Target, a SAV-6107-like HEPN domain-containing protein from unclassified Candidatus Rokubacteria: MRDRLRVVDRSLKDATVTAISDDLRFQTAYEAALQLATIVLAAAGYRSTAQRGHHWVAFEALAEILGPDHREVADYLQQAKDKRHRSHYDAVGEIAESEVKELVVEVRKLKSTVLGWLRQRYPRLAP

Starting nanobody (VHH): QVQLQESGGGLVQPGGSLRLSCAASGTVFSINVMGWYRQAPGKERELVASISHDGGALYAESVEGRFTISRDNVKNTLYLQMNSLKPEDTAMYYCRDIRTQSWGQGTQVTVSS

Folding the sequences together gives this model.
């Protein structure tokens, strides 16, 4: 749990480094989001398969576990997953710096939500 | 516009098996995350398993190893194979298209000694 949170903090810091491409910054912030989703799944007693679609199921489950008020961030993260896929494997589309900044802000908000949720529901797991 | 119809529930002894089916219409089934939920009497509805269009799956720890979620994107059908059933699996089981937030009508599974 704490090791995953350290990865989240490092990834968020790295995503602010302007010396690297906006595509890499976006990928780095995205990995932080995936780590946060993984923290929630594991804490709530869910296991994913190690298959290609596990990012999809993780983000869809995020709102189901955290509550319906978090559906918008879950949908946003699904969109980020699709942008990361296009940036990594397709020749179409470039990640704008504004998209990097937006993702970093949203992932920081998600981190705060996840930490608050852990302290309330699973205080033994909270840092 | 989305219609989900569950089937395959019933009464079964502990250790038995059932296979639930969910026929979907009015949706783009091939791109949606589909899920099975259950609700026991007096309890809140809980996610049992979900599956993405390309086969990534999530399971509640309480059913992992006993239940298998699968989908047929040609027939637009979601399945839940339930093995080694226990009395605590007794519940109404619901199919859900998670993207559209649609629910089926439910199918009852009763595991009694």
């Amino acid at each position: 749990m704490r090791d995953r949170l350290r990865v989240v903090d490092r990834s968020l810091k790295d995503a602010t480094v302007t010396a690297i491409s906006d595509d890499l910054r976006f990928q780095t912030a995205y990995e932080a989001a995936l780590q946060l989703a993984t923290i929630v799944l594991a804490a709530a007693g869910y296991r994913s398969t190690a298959q290609r679609g596990h990012h999809w199921v993780a983000f869809e489950a995020l709102a189901e576990i955290l509550g319906p008020d978090h559906r918008e961030v879950a949908d946003y993260l699904q969109q980020a997953k699709d942008k990361r896929h296009r940036s990594h494997y397709d020749a179409v589309g470039e990640i704008a710096e504004s998209e990097v900044k937006e993702l970093v802000v949203e992932v920081r908000k998600l981190k705060s939500t996840v930490l608050g949720w852990l302290r309330q529901r699973y205080p033994r797991l909270a840092p | 516009q989305v219609q989900l119809q569950e089937s395959g529930g019933g009464l079964v002894q502990p250790g038995g098996s059932l296979r639930l089916s969910c026929a979907a219409s009015g949706t783009v089934f091939s791109i949606n995350v589909m899920g099975w939920y259950r609700q026991a009497p007096g309890k809140e509805r809980e996610l049992v398993a979900s599956i993405s269009h390309d086969g990534g799956a999530l399971y509640a720890e309480s059913v992992e190893g006993r239940f298998t979620i699968s989908r047929d994107n040609v027939k637009n059908t979601l399945y839940l194979q339930m093995n080694s059933l226990k009395p605590e699996d007794t519940a109404m089981y619901y199919c859900r298209d998670i993207r559209t937030q649609s629910w089926g009508q439910g199918t009852q599974v009763t595991v009694s000694s």

The site comprised a target strand and the neighboring helices. Binder residues 57–61 formed backbone hydrogen bonds with target Gly45, Arg47 and Thr49, while other binder side chains met target Trp56, Glu60, Glu64 and Arg71 on the helical surface. Numbering is sequential along each chain, and all mutations are in the binder. Every structure and change in binding was computed, not measured.

## Round 1: L58G

L58G removed a CDR2 side chain that lay against target Leu41, Tyr46, Arg47 and Ser48. The variant was predicted to bind far worse than the starting design and was discarded. It could not be placed reliably on the target, suggesting that nonpolar bulk here anchors the interface, although glycine's flexibility may also have contributed.

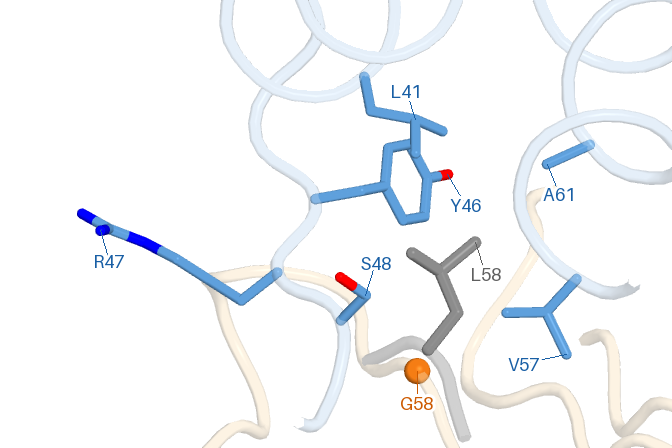
L58G is overlaid on the earlier pose, with the old side chain gray, the new residue orange and target residues, including Leu41 and Tyr46, blue. Only one of the repeated predictions is pictured each time, with dashes for its possible hydrogen bonds; the text follows the consensus of the predictions, so the two can differ.

## Round 2: A57Q

A57Q altered a CDR2 residue whose backbone hydrogen-bonded to target Thr49. Predicted binding was essentially unchanged, and the starting design remained the current lead. Gln57 kept the same bonds, which need no particular side chain. New contacts from binder Gly56 to target Arg52 and binder Ile98 to target Glu64 brought no evident benefit.

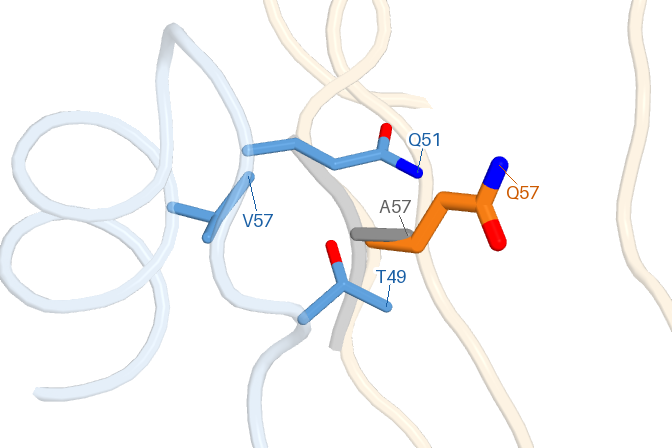
A57Q is shown with target Thr49, Gln51 and Val57.

## Round 3: R96T

R96T replaced a CDR3 arginine that formed a salt bridge with target Glu64 but sat near the like-charged target Arg71. Predicted affinity increased, and the variant became the current lead. Thr96 made no persistent contact. Elsewhere, binder Arg99 paired with target Glu60, and binder Asp54 and Gly56 engaged target Arg52. These gains and reduced repulsion may have outweighed the lost bridge in this background.

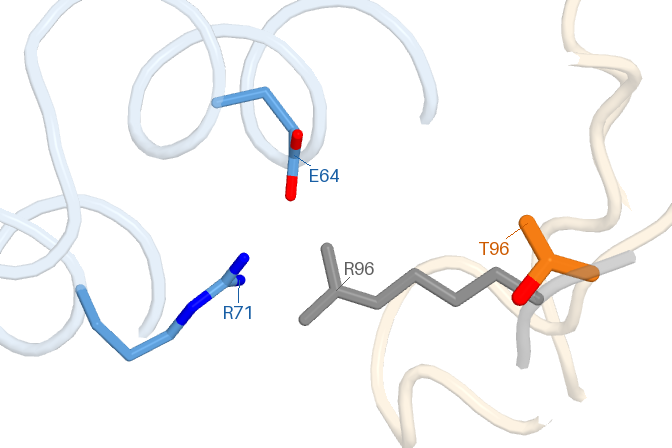
R96T is shown with target Glu64 and Arg71.

## Round 4: S52G+A57G+L58F+Q101R

In CDR2, Ser52 had grazed the target around Trp56, Ala57 had bonded to target Thr49, and Leu58 had touched the target strand, Leu41 and Val57. In CDR3, Gln101 had hydrogen-bonded to target Glu64. The combination was computed to be unfavorable and was dropped.

Gly52 barely reached the target, and Gly57 kept its backbone bonds. Phe58 traded target Arg47 and Ser48 for Ala61, while Arg101 met target Pro68 near the positive Arg71. Altered packing, repulsion or glycine flexibility could each have been responsible.

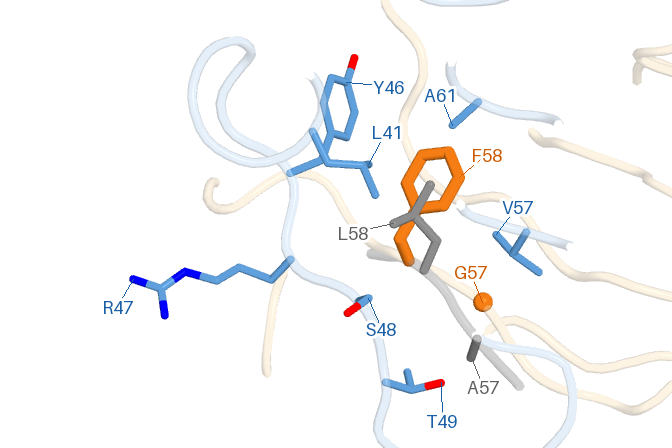
L58F and A57G are shown with target Leu41, Tyr46, Thr49, Val57 and Ala61.

## Round 5: V33F

V33F enlarged a CDR1 residue resting on target Trp56, Val57 and Glu60. Predicted binding was reduced, so valine stayed. Phe33 retained target Trp56 and Glu60 but lost Val57. Binder Arg99 gained packing against target Glu60, while binder Asp54 left target Arg52. The ring was probably too bulky for this spot.

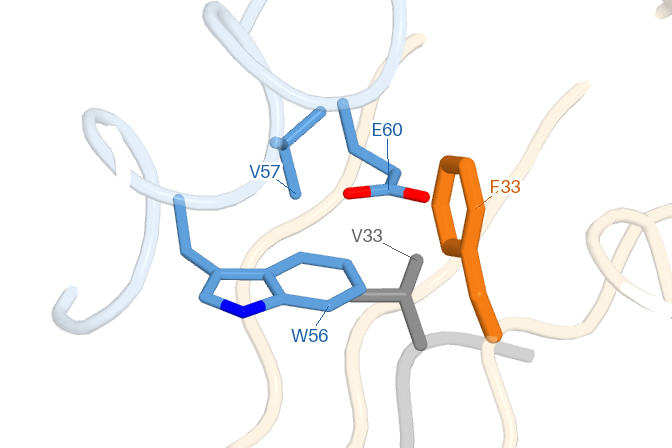
V33F is shown with target Trp56, Val57 and Glu60.

## Round 6: R99H

R99H exchanged a CDR3 arginine that formed salt bridges with target Glu60 and Asp75 close to target Arg71. Predicted affinity stayed about the same, and the mutation was not adopted. His99 hydrogen-bonded to target Glu60. The lost attraction and the relieved repulsion may have roughly cancelled.

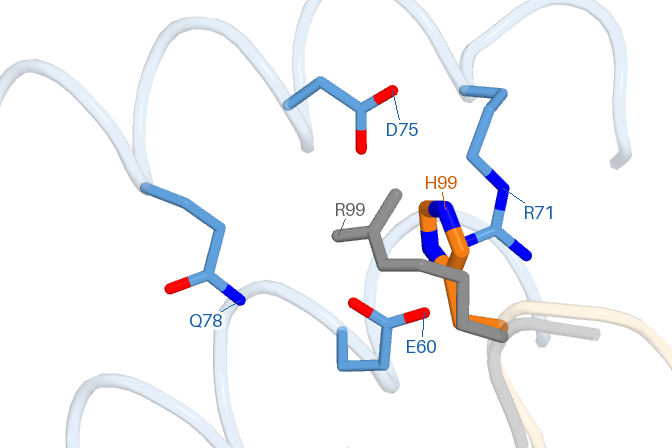
R99H is shown with target Glu60, Arg71 and Asp75.

## Round 7: D54F

D54F replaced a CDR2 aspartate lying against target Arg52. The mutation was expected to reduce affinity and was rejected. No dependable binding geometry emerged, so contacts cannot explain the result, though a hydrophobic ring may suit this charged neighborhood less well than a carboxylate.

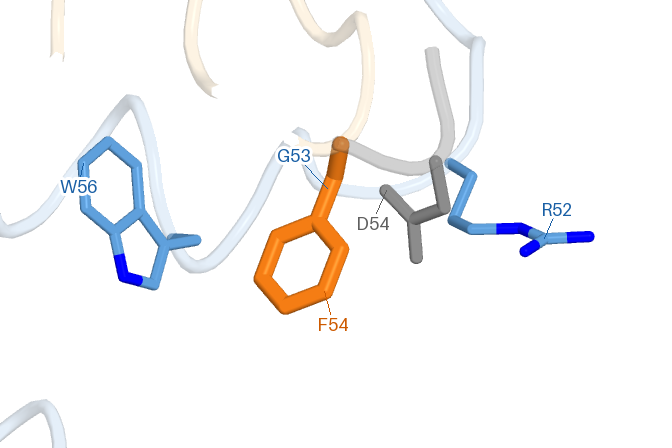
D54F is shown with target Arg52, Gly53 and Trp56.

## Round 8: Y59W

Y59W changed a CDR2 tyrosine that touched target Thr49 and shared a backbone hydrogen bond with target Arg47. The variant was predicted to bind better and became the current lead. Trp59 preserved the bond and spread across target Arg47, Ser48 and Thr49. The indole's broader coverage of the strand apparently outweighed contacts lost by binder Asp54 and Leu58.

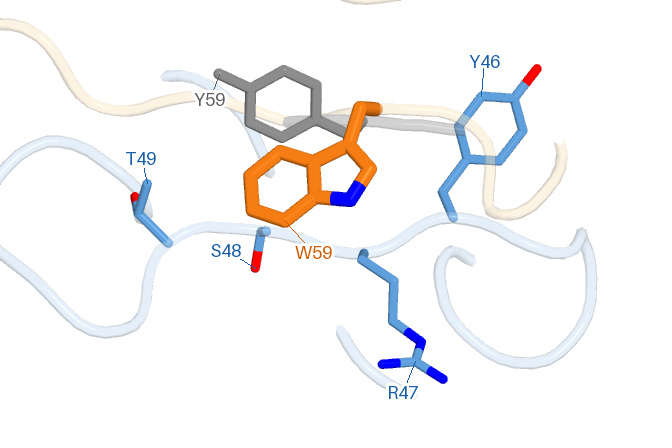
Y59W is shown with target Tyr46, Arg47, Ser48 and Thr49.

## Round 9: I98W

I98W enlarged a CDR3 residue in contact with target Glu64. The change was computed to be about neutral, and the current lead was kept. Trp98 covered target Glu60, Ala61 and Glu64, while binder Leu58 gained target Ser48 but lost Leu41. That shift may have offset the added surface.

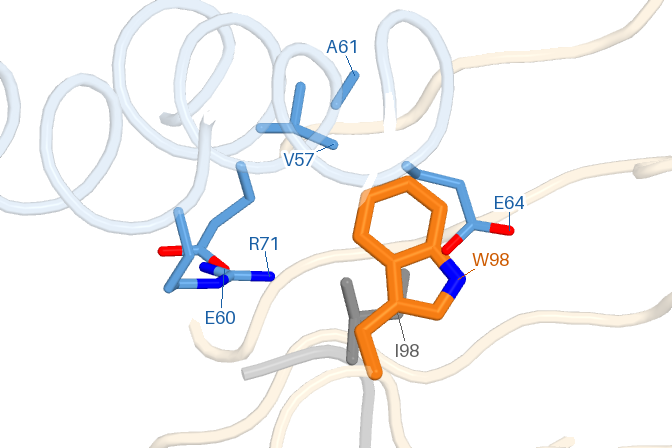
I98W is shown with target Glu60, Ala61 and Glu64.

## Round 10: L58I+T96R+I98W

Binder Leu58 had rested on target Leu41, Tyr46 and Val57, Thr96 had lacked a stable partner, and Ile98 had touched target Glu64. Predicted binding was improved, and all three mutations were carried forward.

Ile58 held the same hydrophobic patch, Arg96 regained its salt bridge with target Glu64, and Trp98 again covered the helix. Unlike in the starting design, Arg96 showed no close approach to target Arg71, which may explain why arginine now fitted. No single mutation could be credited.

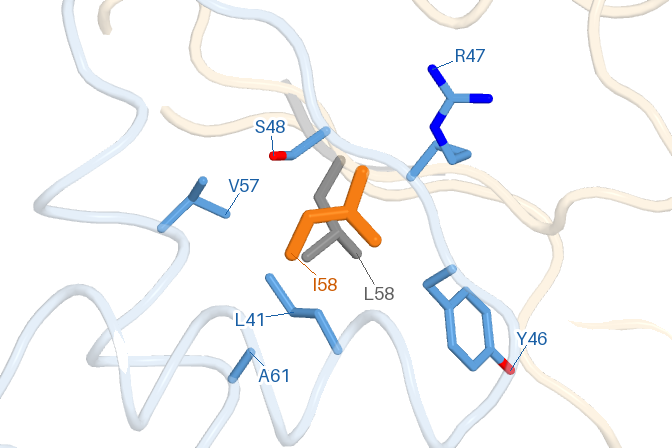
L58I is shown with target Leu41, Tyr46 and Val57.

## Round 11: V33T+M34L+H53F+Q101R

Of these four binder residues, only Val33 had made steady contacts, with target Trp56, Val57 and Glu60. Together the mutations were expected to enhance affinity, and the variant became the current lead.

Phe53 settled against target Trp56, and Arg101 against target Pro68. Thr33 only brushed the valine's former partners, Leu34 made no lasting contact, and binder Glu64 lost its packing on target Arg47. The aromatic pairing is a plausible contributor, but it was not tested alone.

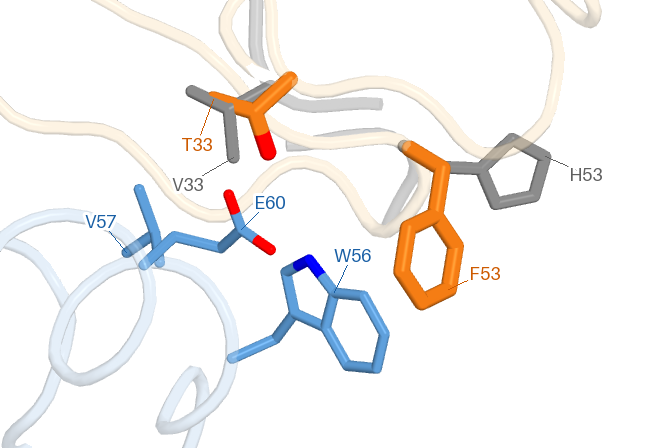
V33T and H53F are shown with target Trp56, Val57 and Glu60.

## Round 12: D54H+A57G+R96E

Binder Asp54 had skimmed target His54 and Trp56, Ala57 had bonded to target Thr49, and Arg96 had paired with target Glu64. Predicted affinity decreased sharply, and the set was discarded.

The new histidine touched target Trp56, Gly57 kept only part of the bonding to target Thr49, and Glu96 faced target Glu64. Turning a salt bridge into repulsion was a likely cost, although the other mutations may have added to it.

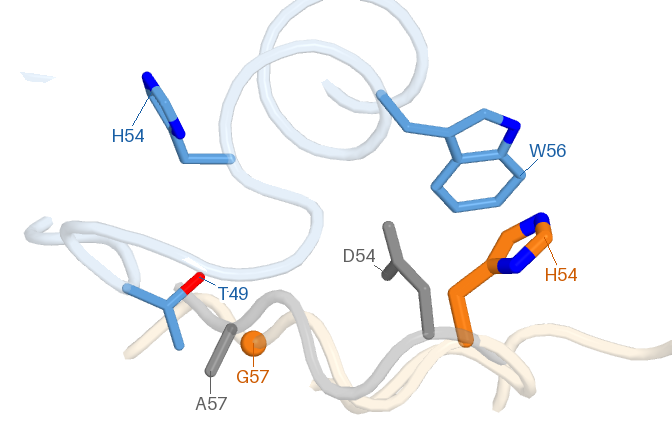
A57G and D54H are shown with target Thr49, His54 and Trp56.

## Round 13: S52M+I58F+R96K+W98H

Binder Ser52 had touched target Val57, Ile58 had occupied the hydrophobic patch, and Arg96 and Trp98 had engaged the helix around target Glu64. This variant was predicted to bind much worse and was not retained.

Met52 reached target Trp56, Val57 and Glu60, but Phe58 lost target Tyr46 while gaining Ser48 and Ala61. Lys96 formed no stable bridge, and His98 touched only target Glu64. Both parts of the interface were probably weakened, and positive charge at position 96 did not by itself preserve the pairing.

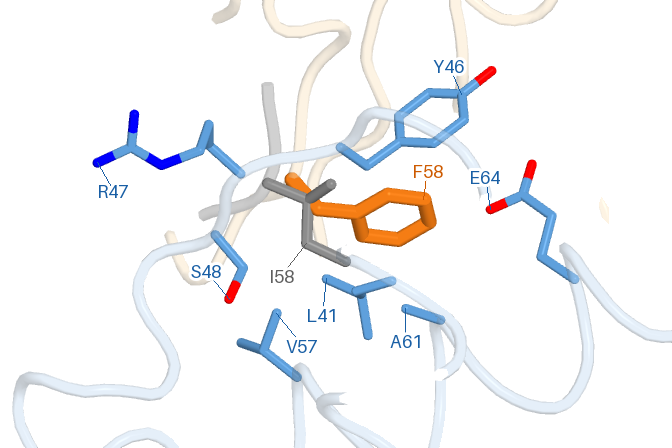
I58F is shown with target Leu41, Tyr46, Ser48, Val57 and Ala61.

## Round 14: T33A+G56W+R96L+R99T

Binder Thr33 and Gly56 had lightly touched the target around Val57, Arg96 had bridged to target Glu64, and Arg99 had lacked a steady partner. Predicted binding was reduced, leaving the current lead in place.

The new tryptophan lay across target Ser48, Thr49, Gly53, His54 and Val57. Ala33 met target Trp56 and Thr99 grazed it, but binder Phe53 lost it. Leu96 made no stable contact, and binder Arg101 took over the bridge to target Glu64, close to target Arg71. The added packing apparently failed to compensate for these disruptions.

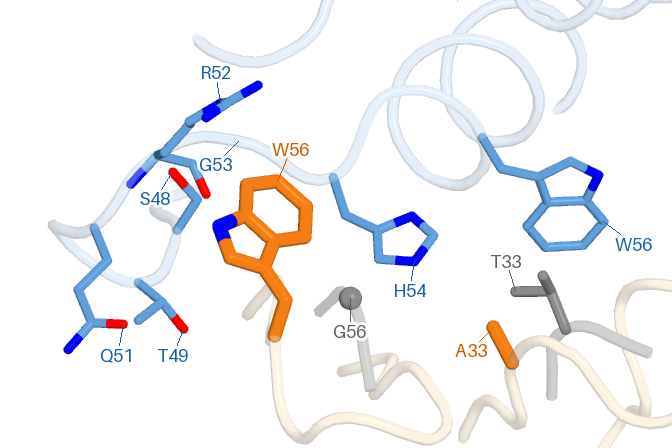
G56W and T33A are shown with target Ser48, Thr49, Gly53, His54 and Trp56.

## Round 15: W59Y

W59Y restored tyrosine where the indole had covered target Arg47, Ser48 and Thr49. The reversion was computed to be strongly unfavorable, so tryptophan stayed. Tyr59 kept the backbone bond, but its packing shrank to target Thr49, and binder Arg101 moved near target Arg71. As in round 8, broad coverage of the strand appeared to matter.

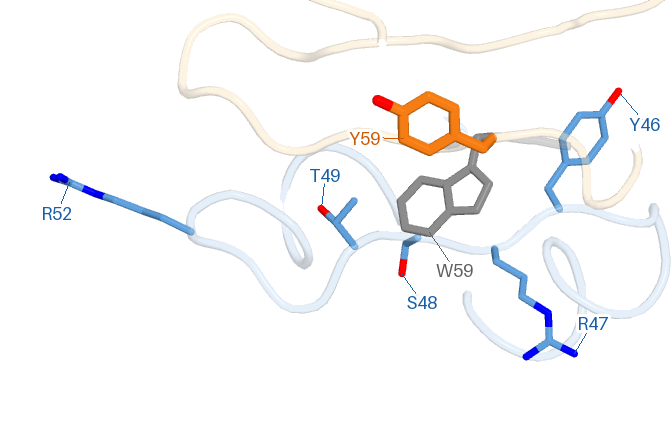
W59Y is shown with target Arg47, Ser48 and Thr49.

## Round 16: I31E

I31E placed a charge at a CDR1 position with no steady target contact. Predicted affinity increased, and the mutation was kept. Glu31 only grazed target Trp56. At target Arg47, binder Glu64 regained packing while binder Glu61 lost its salt bridge. These contacts do not readily explain the gain.

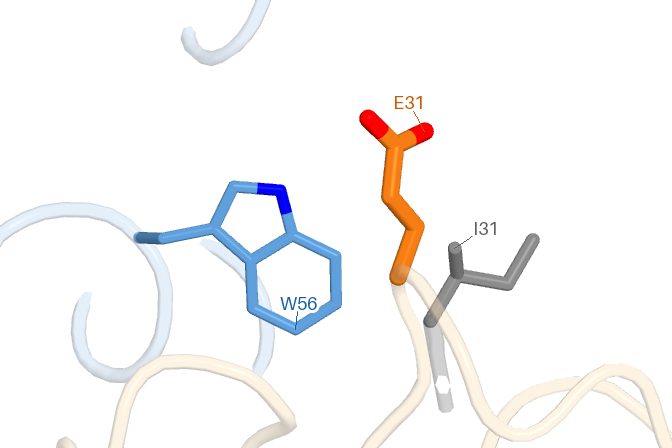
I31E is shown with target Trp56.

## Final design

The best design was the round 16 variant: QVQLQESGGGLVQPGGSLRLSCAASGTVFSENTLGWYRQAPGKERELVASISFDGGAIWAESVEGRFTISRDNVKNTLYLQMNSLKPEDTAMYYCRDWRTRSWGQGTQVTVSS

It carried I31E+V33T+M34L+H53F+L58I+Y59W+I98W+Q101R and was predicted to bind far better than the start, with a confidently modelled interface.

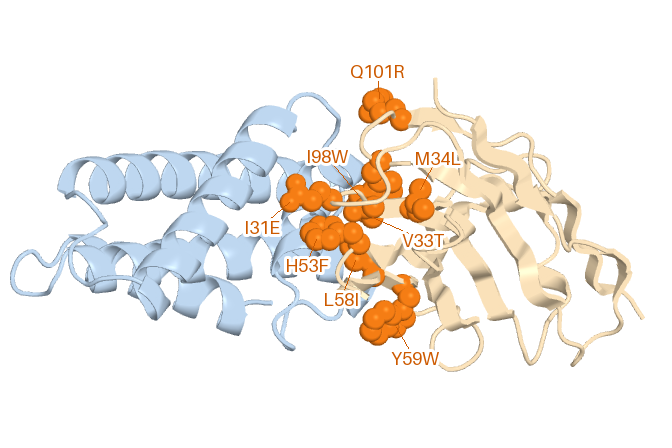
The final complex is shown with the target pale blue, the binder pale orange and side chains that differ from the start as orange spheres.

## What the target favors

The predictions favored backbone pairing from binder positions 57, 59 and 61 to target Thr49, Arg47 and Gly45. Alongside it, they favored tryptophan at 59, the best-supported choice, and a branched aliphatic residue at 58 against target Leu41, Tyr46 and Val57. Framework Tyr37 and Leu47 contacted target Glu64 and Tyr46, respectively, in both the starting and final designs.

On the helices, the preferred combinations placed binder Arg96 and Trp98 at target Glu64, and binder Phe53 at target Trp56. Arginine at 96 depended on context and seemed best when clear of target Arg71. Glutamate at binder position 31 helped for unclear reasons.

The predictions argued against glycine at binder position 58 and phenylalanine at 33 or 54. Phenylalanine at 58, glycine at 57, and glutamate, lysine or leucine at 96 appeared only in unfavorable combinations, so the case against each is less certain.